Mutating an antibody Fv against a bacterial N-acetyltransferase

The target is a bacterial N-acetyltransferase: MAENYELIDNKERHQYEFHVEKYTPRIEYIKSINGEIFLTHTEVPAGLGGRGIGSQLVEKTLQDIERQQLRLVPLCPFIAGYIHKHPEWRRIVLRGVHV

The starting Fv, with each chain numbered sequentially: VH: EVQLVESGGGLVQPDGSLRLSCAVSGYTINVLNSINWIRQTPGKGLEWVASVLFGSGLAYNPSVKGRITISRDGSKNTFYLQMNSLRAEDTAVYYCAKTDYGGGRWGMDVWGQGTLVTVSS VL: DIQLTQSPSSLSASVGDRVTITCRASKSVTGIGNKDLNWYQQKPGRAPKLLIYAASNLESGVPSRFSGSGSGTHFTLTISSLQPEDFATYYCQQGRPPYLTFGQGTKVEIK

In silico complex, binder last:
Amino acid sequence: MAENYELIDNKERHQYEFHVEKYTPRIEYIKSINGEIFLTHTEVPAGLGGRGIGSQLVEKTLQDIERQQLRLVPLCPFIAGYIHKHPEWRRIVLRGVHV
Amino acid sequence: EVQLVESGGGLVQPDGSLRLSCAVSGYTINVLNSINWIRQTPGKGLEWVASVLFGSGLAYNPSVKGRITISRDGSKNTFYLQMNSLRAEDTAVYYCAKTDYGGGRWGMDVWGQGTLVTVSS
Amino acid sequence: DIQLTQSPSSLSASVGDRVTITCRASKSVTGIGNKDLNWYQQKPGRAPKLLIYAASNLESGVPSRFSGSGSGTHFTLTISSLQPEDFATYYCQQGRPPYLTFGQGTKVEIK
């Protein structure tokens, strides 16, 4: 059963993150003034592999983006891959961006 | 064919100002692109200065923040680098270069020829 | 902020030699599914030219004697058989937005 981690929006560092033991898995972003959010990099430390932390981080990040009514541009291949497997999330992807 | 052409370089006095232009032709910059200003000096090699990210976002090297402003000419494909309070260390060849984030290519695939900025008394 | 250090700073080699240049990053530039490290060639009086993107992908029109490899903090550019036209300075660059960082460059001279 996967542990449930609290999503932290670190606005100073421009990233969504979890605090897991000594590790800080994260998704880095850039927001535009036009209501777009670009997810540019995903880092899950190797010590956390196999625990579903990456997928949980993505899911909670996408939920927060939806609550903010932002339009998503998933530049990171990991996030693009997640959306391919969970195509319901295409509803928040910026029109004209293919995932 | 995509081309980037820098202009506006020249000789300027210390504490002066200069505006560089990067004209993009053969392509319309979109949300998957960035236009980057890179400068080059013999002592520092290549140094990133500022970018228009994803068609409209702005990013700056912390070393030039507050003195340099990057902007875009409305709906046109011309980008500007406004440089204020210029110092000797700003002497460099200034390039503009395009990144296309589509398809996983995060390198700068098209560069201009460069424009020389010389700051001297 | 990610600092890139290239090694060596310069080298001199003969036509036909195998040349290897390394780039070390102060922090990992490898994420899940990407490697945000690029290589450029710059000849005197010219703008840099992209050679390798995403650590190992050869840019269109670049000769196959160029190759890149690496992950995490350690990357290499290899020229398998040095040619006279390969006299240039080579730069690594981490391309993850919003910040772009270049290595200090490696000058390659042909004997």
């Amino acid at each position: 059963m996967a542990e449930n981690y609290e999503l932290i929006d670190n606005k100073e560092r421009h990233q969504y993150e979890f605090h897991v033991e000594k590790y800080t898995p994260r998704i880095e972003y850039i927001k535009s003034i036009n209501g777009e959010i670009f997810l540019t990099h995903t880092e899950v430390p190797a010590g956390l592999g196999g625990r579903g932390i990456g997928s949980q981080l993505v899911e909670k990040t996408l939920q927060d983006i939806e609550r903010q009514q932002l339009r998503l541009v998933p530049l990171c291949p990991f996030i693009a891959g997640y959306i391919h497997k969970h195509p319901e999330w295409r509803r928040i992807v910026l029109r004209g961006v293919h995932v | 064919e995509v081309q980037l052409v820098e202009s506006g370089g020249g000789l300027v006095q210390p504490d002066g100002s200069l505006r560089l232009s990067c004209a993009v032709s053969g392509y319309t910059i979109n949300v998957l692109n960035s236009i980057n200003w890179i400068r080059q000096t013999p002592g520092k090699g290549l140094e990133w200065v500022a970018s228009v990210l994803f068609g409209s976002g702005l990013a700056y090297n912390p070393s030039v923040k507050g003195r340099i402003t990057i902007s875009r000419d409305g709906s046109k494909n011309t980008f500007y680098l406004q440089m204020n309070s210029l110092r000797a260390e700003d002497t460099a060849v200034y390039y503009c270069a395009k990144t296309d984030y589509g398809g996983g290519r995060w390198g700068m695939d098209v560069w201009g020829q460069g424009t020389l900025v010389t700051v001297s008394s | 902020d990610i600092q890139l250090t290239q090694s060596p700073s310069s080298l001199s080699a003969s036509v036909g030699d195998r040349v290897t240049i390394t780039c070390r990053a102060s922090k990992s530039v490898t994420g899940i599914g990407n490697k945000d490290l690029n290589w450029y060639q710059q000849k005197p009086g010219r703008a840099p030219k992209l050679l390798i993107y995403a650590a190992s992908n050869l840019e269109s029109g670049v000769p196959s004697r160029f190759s890149g490899s690496g992950s995490g903090t350690h990357f290499t550019l290899t020229i398998s058989s040095l040619q006279p036209e390969d006299f240039a300075t080579y730069y690594c660059q981490q391309g993850r937005p919003p910040y772009l960082t270049f290595g200090q460059g490696t000058k390659v001279e042909i004997k």

All structures and all effects of mutation described here are computed predictions, not measurements.

1. With aspartate in place of heavy Leu32, leucine in place of heavy Phe54 and isoleucine in place of light Arg96, the mutant is predicted to grip the target more loosely than the starting Fv. Neither has a reliable position on the target, so contacts cannot explain the difference. The starting Fv remains the template, the best design so far, from which each mutant is made.

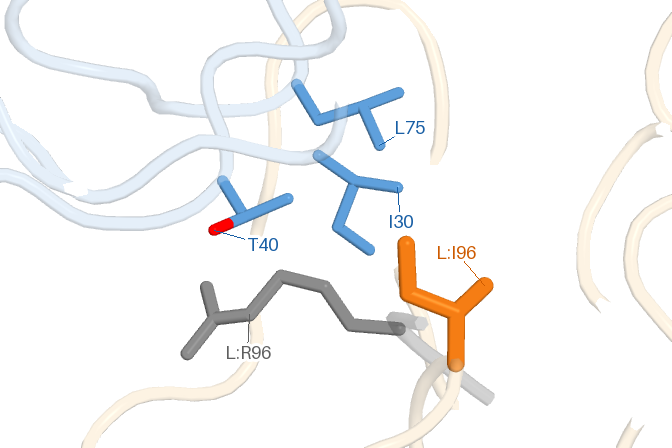
Isoleucine in place of light Arg96 near target Ile30, Thr40 and Leu75, with the template laid onto the mutant's pose (old side chain gray, new orange, target blue). Each close-up shows one of several predicted models, with close polar atoms joined by dashes; the text goes by what most predictions agree on, which may be fewer bonds.

2. Here is what aspartate in place of light Gly31 does: it lowers predicted affinity. The mutation adds a charge to CDR-L1 and removes a flexible glycine, but with the pose still uncertain, the cause is unknown. The template stays.

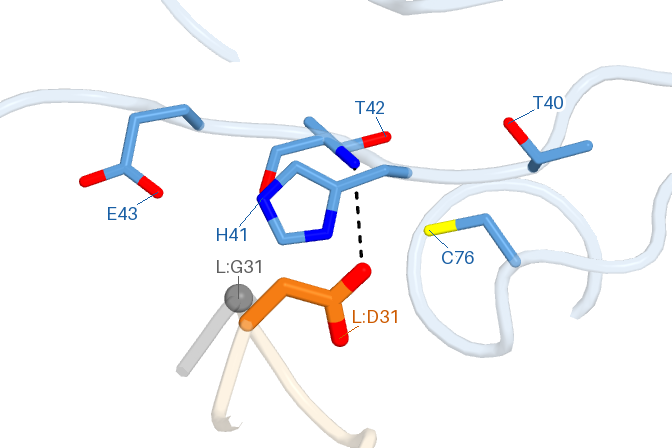
Aspartate in place of light Gly31, near target Thr40, His41, Thr42 and Glu43.

3. Putting tyrosine in place of light Gly31, arginine in place of light Ile32 and leucine in place of light Pro98 hurts predicted binding. Again there is no dependable complex to interpret, and none of the three is kept.

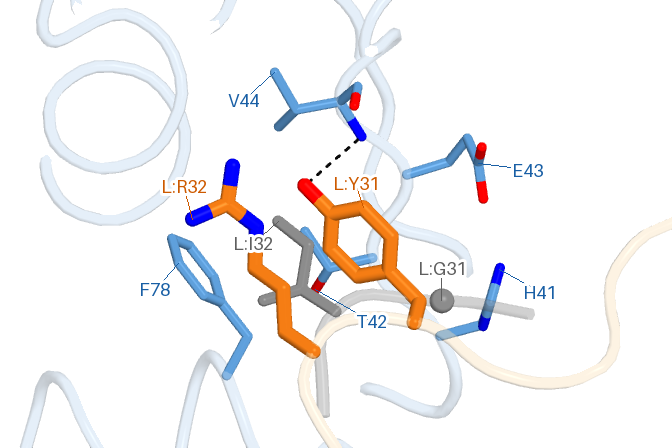
Tyrosine in place of light Gly31 and arginine in place of light Ile32, near target His41, Thr42, Val44 and Phe78.

4. Once tyrosine stands in place of light Asp36, the Fv is expected to hold the target more tightly than the template does. A credible pose now emerges, in which this CDR-L1 tyrosine lies against target His41 and hydrogen-bonds both to that residue and to the backbone of target Thr40. Tyrosine probably suits the site because it offers a ring for packing and a hydroxyl that reaches farther than aspartate can. This mutant becomes the template.

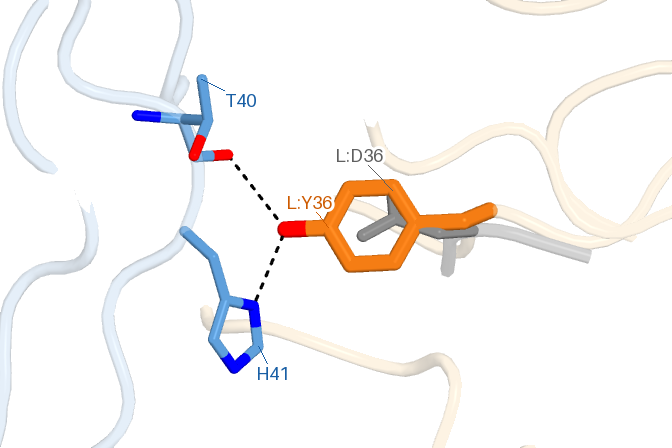
Tyrosine in place of light Asp36, with target Thr40 and His41.

5. Phenylalanine in place of heavy Leu32, tyrosine in place of heavy Trp106 and alanine in place of light Gly31 together lower predicted affinity sharply. In the template, heavy Trp106 of CDR-H3 rests on target Thr40 and Leu75, while the other two residues only graze the target. The mutant has no reliable pose. Losing the broad indole ring is a plausible cause, though any of the three mutations could be responsible. All are discarded.

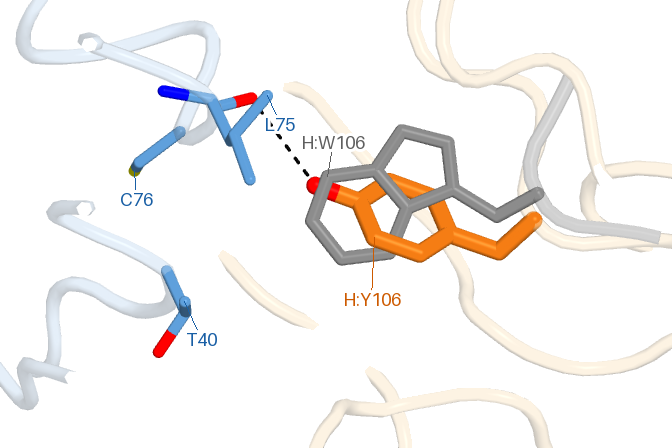
Tyrosine in place of heavy Trp106, with target Thr40, Leu75 and Cys76.

6. The combination of leucine in place of light Ile32, glutamine in place of light Asn34 and lysine in place of light Arg96 helps predicted binding. Light Leu32 keeps the main-chain hydrogen bond to target Thr42 and the packing against target Thr42, Val44 and Phe78. Light Gln34 meets target Pro77, as the asparagine does. In CDR-L3, light Lys96 retains the salt bridge to target Glu28 and still lies against target His41, but gives up a hydrogen bond to it. Such similar contacts do not explain the gain. All three mutations enter the template.

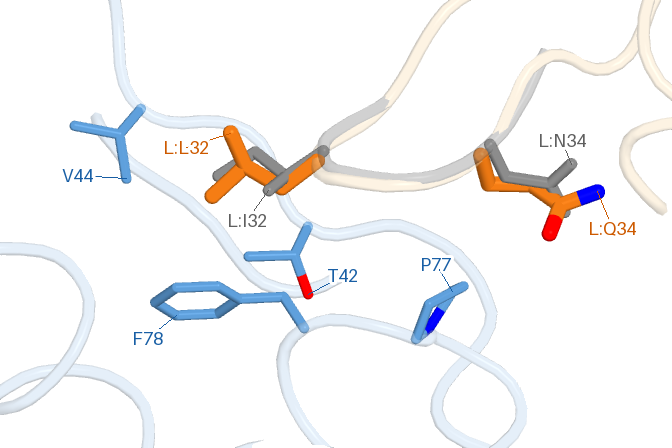
Leucine in place of light Ile32 and glutamine in place of light Asn34, with target Thr42, Val44, Pro77 and Phe78.

7. With phenylalanine in place of heavy Leu53, tyrosine in place of heavy Gly57 and isoleucine in place of light Val29, the modelled grip is tighter than the template's. Heavy Tyr57 in CDR-H2 now packs against target Ile30, where glycine has no side chain to offer. Heavy residue 53 loses its faint contact with that isoleucine, and light residue 29 makes no lasting contact in either form. Elsewhere, heavy Tyr101 eases off target Leu75, light Pro97 eases off target Ile30, and light Lys96 is no longer near the like charge of target Arg26. The new ring and the reduced repulsion may both help, but their effects cannot be separated. All three mutations are carried forward.

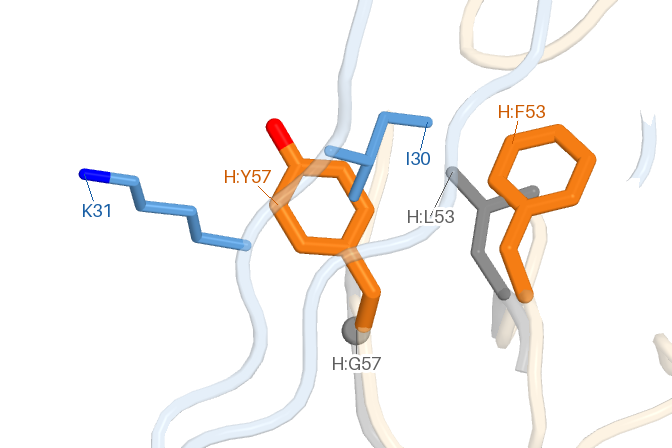
Tyrosine in place of heavy Gly57 and phenylalanine in place of heavy Leu53, with target Ile30 and Lys31.

8. Leucine in place of heavy Phe54, now made alone, lowers predicted affinity. The CDR-H2 phenylalanine spans three hydrophobic target residues, Ile30, Phe38 and Leu75, whereas leucine reaches only the last two. Leucine is suitably nonpolar but appears too small to cover the patch. The template is unchanged.

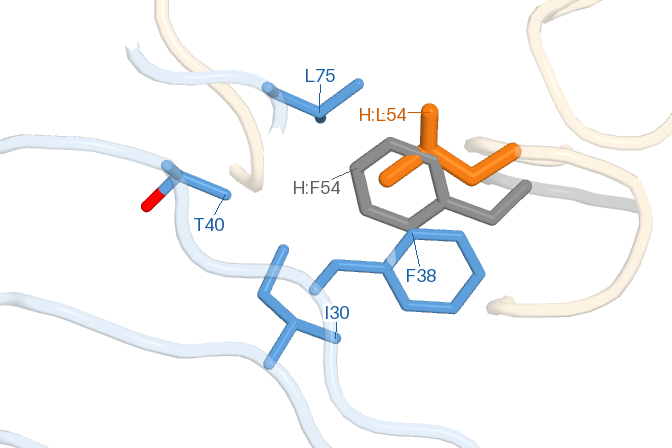
Leucine in place of heavy Phe54, with target Ile30, Phe38 and Leu75.

9. Isoleucine in place of heavy Phe54 hurts computed binding. It holds none of the ring's three contacts, perhaps because its short, β-branched side chain fits the patch poorly. Heavy Tyr101 gains packing against target Leu75 and light Pro97 against target Thr40, but light Lys96 again approaches target Arg26. Phenylalanine is retained.

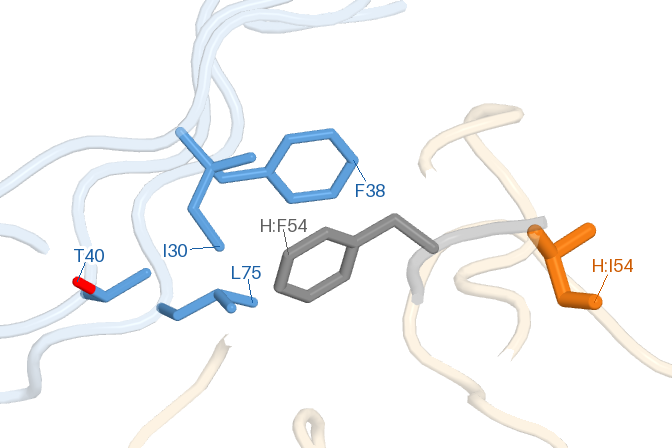
Isoleucine in place of heavy Phe54, with target Ile30, Phe38 and Leu75.

10. Given threonine in place of heavy Leu32, proline in place of heavy Tyr101 and isoleucine in place of light Leu32, the Fv is predicted to hold on more loosely than the template. Heavy Pro101 sits more firmly on target Leu75 than the tyrosine does, heavy residue 32 stays marginal, and light Ile32 keeps the leucine's contacts. The cost may be indirect, since light Pro98 leaves target Ile30 and light Lys96 comes close to target Arg26. The mutant is set aside.

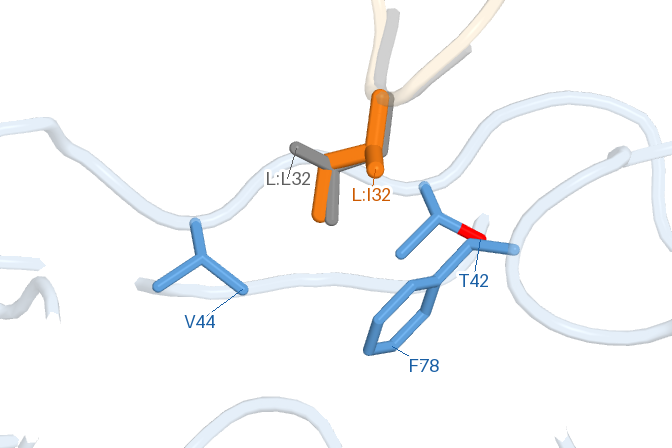
Isoleucine in place of light Leu32, with target Thr42, Val44 and Phe78.

11. Here is what asparagine in place of heavy Tyr57, phenylalanine in place of light Tyr36 and tyrosine in place of light Lys96 do: they greatly lower predicted affinity. The pose becomes uncertain, and each mutation removes something the template uses. Asparagine has no ring for target Ile30, phenylalanine no hydroxyl for target Thr40 and His41, and tyrosine no positive charge for target Glu28. Any of these losses may matter, and the template stands.

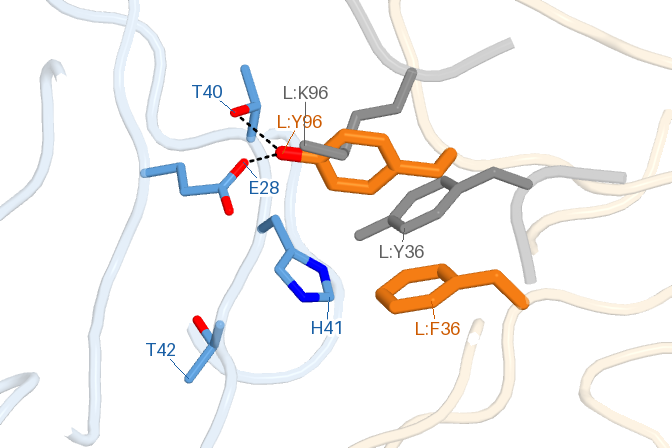
Tyrosine in place of light Lys96 and phenylalanine in place of light Tyr36, with target Glu28, Thr40 and His41.

12. Proline in place of light Thr30 severely hurts predicted binding. The threonine only brushes target His41, yet the mutant can no longer be placed with confidence. Proline restricts the backbone and lacks an amide hydrogen, so it may distort CDR-L1, the loop that presents light Leu32 and Tyr36. Threonine stays.

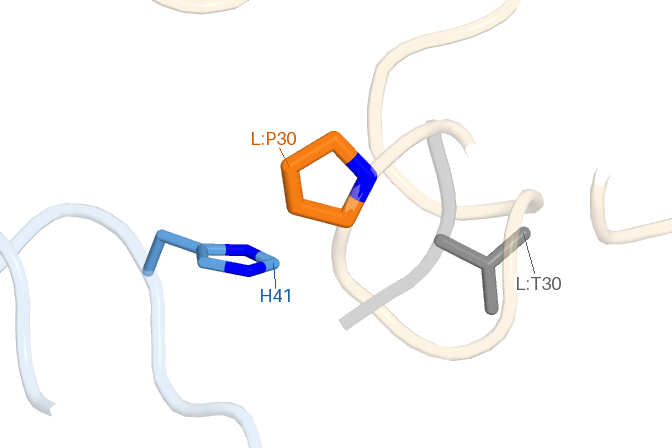
Proline in place of light Thr30 near target His41, with the mutant laid onto the template's pose.

13. With phenylalanine in place of heavy Val31, proline in place of light Gly31 and lysine in place of light Pro97, the expected grip is far looser than the template's. Heavy Val31 in CDR-H1 fits against target Phe38 and Leu94, while the two light residues make only glancing contacts. No trustworthy pose survives the mutations. Crowding by the larger ring and altered light-chain loop shapes are both possible causes. Nothing is carried forward.

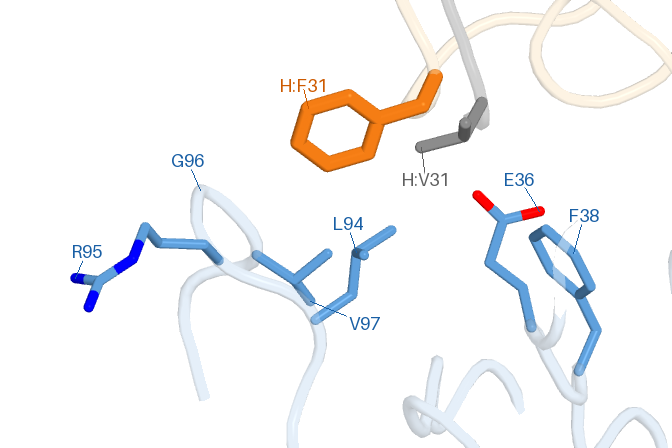
Phenylalanine in place of heavy Val31, with target Glu36, Phe38, Leu94 and Val97.

14. Valine in place of heavy Tyr57, leucine in place of light Lys96 and tyrosine in place of light Pro98 lower computed affinity steeply. Heavy residue 57 and light residue 98 both leave target Ile30, and light residue 96 loses target Glu28 and His41. The Fv shifts, breaking the main-chain bond between light Leu32 and target Thr42. Light Tyr98 finds packing and a hydrogen bond at target Glu36, apparently too little to compensate. The template is kept.

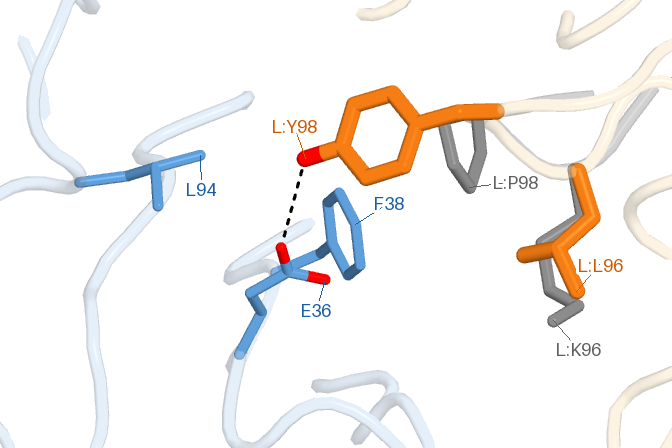
Tyrosine in place of light Pro98 and leucine in place of light Lys96, with target Glu36, Phe38 and Leu94 and the template laid onto the mutant's pose.

15. Introducing leucine in place of heavy Phe54, phenylalanine in place of heavy Tyr57 and leucine in place of heavy Tyr101 badly hurts modelled binding. Heavy Phe57 still covers target Ile30, and heavy Leu101 gains packing against target Leu75, but heavy Leu54 retains only target Phe38. Mutant 8 suggests that position 54 accounts for part of the loss, though the contacts do not clearly explain its greater size here. All three are dropped.

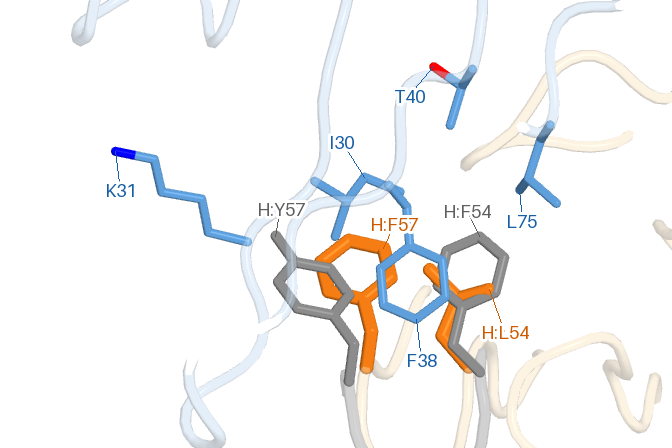
Leucine in place of heavy Phe54 and phenylalanine in place of heavy Tyr57, with target Ile30, Phe38 and Leu75.

16. Once it has glutamate in place of heavy Phe54, asparagine in place of light Gly31 and glutamate in place of light Pro98, the Fv is predicted to grip far more loosely than the template. Heavy Glu54 abandons the hydrophobic patch, and light Glu98 lies near the like charge of target Glu28. In a shifted pose, light Asn31 hydrogen-bonds to the backbone of target Thr42 and light Glu98 to target Thr40, but light Leu32 loses its main-chain bond. Lost packing and misplaced charge probably outweigh the new bonds, and the template stays.

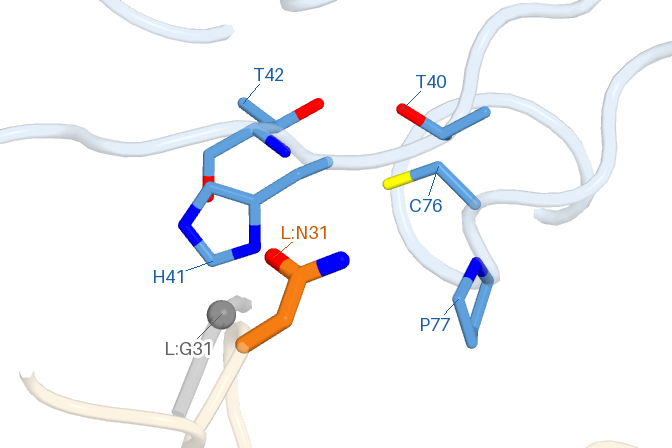
Asparagine in place of light Gly31, with target Thr40, His41 and Thr42.

The best design is mutant 7, which also carries the mutations of mutants 4 and 6: VH: EVQLVESGGGLVQPDGSLRLSCAVSGYTINVLNSINWIRQTPGKGLEWVASVFFGSYLAYNPSVKGRITISRDGSKNTFYLQMNSLRAEDTAVYYCAKTDYGGGRWGMDVWGQGTLVTVSS VL: DIQLTQSPSSLSASVGDRVTITCRASKSITGLGQKYLNWYQQKPGRAPKLLIYAASNLESGVPSRFSGSGSGTHFTLTISSLQPEDFATYYCQQGKPPYLTFGQGTKVEIK

It is predicted to bind far better than the starting Fv, and its interface is modelled with moderate confidence.

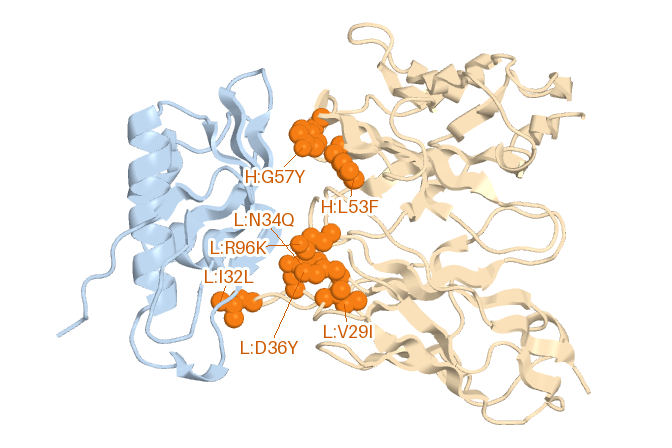
The final complex, with the target pale blue, the Fv pale orange and the side chains that differ from the start as orange spheres.

Along the target's Thr40 to Thr42 strand, the predictions favor tyrosine at light 36, the only gain traced to a single mutation, and an aliphatic residue at light 32 whose backbone pairs with target Thr42. They also favor a positive side chain at light 96, paired with target Glu28 and clear of target Arg26, although this rests on combined mutations. Light Gln34 extends the contact to target Pro77.

On the hydrophobic patch of target Ile30, Phe38 and Leu75, the predictions favor phenylalanine at heavy 54 over smaller aliphatic residues. Around it, the best design packs rings at heavy 57 and 106, valine at heavy 31 and proline at light 98. The predictions disfavor proline at light 30 and combinations that trade this packing for new polar contacts. Glycine is the safest choice at light 31, since every mutant replacing it fares worse, though only aspartate is tested alone.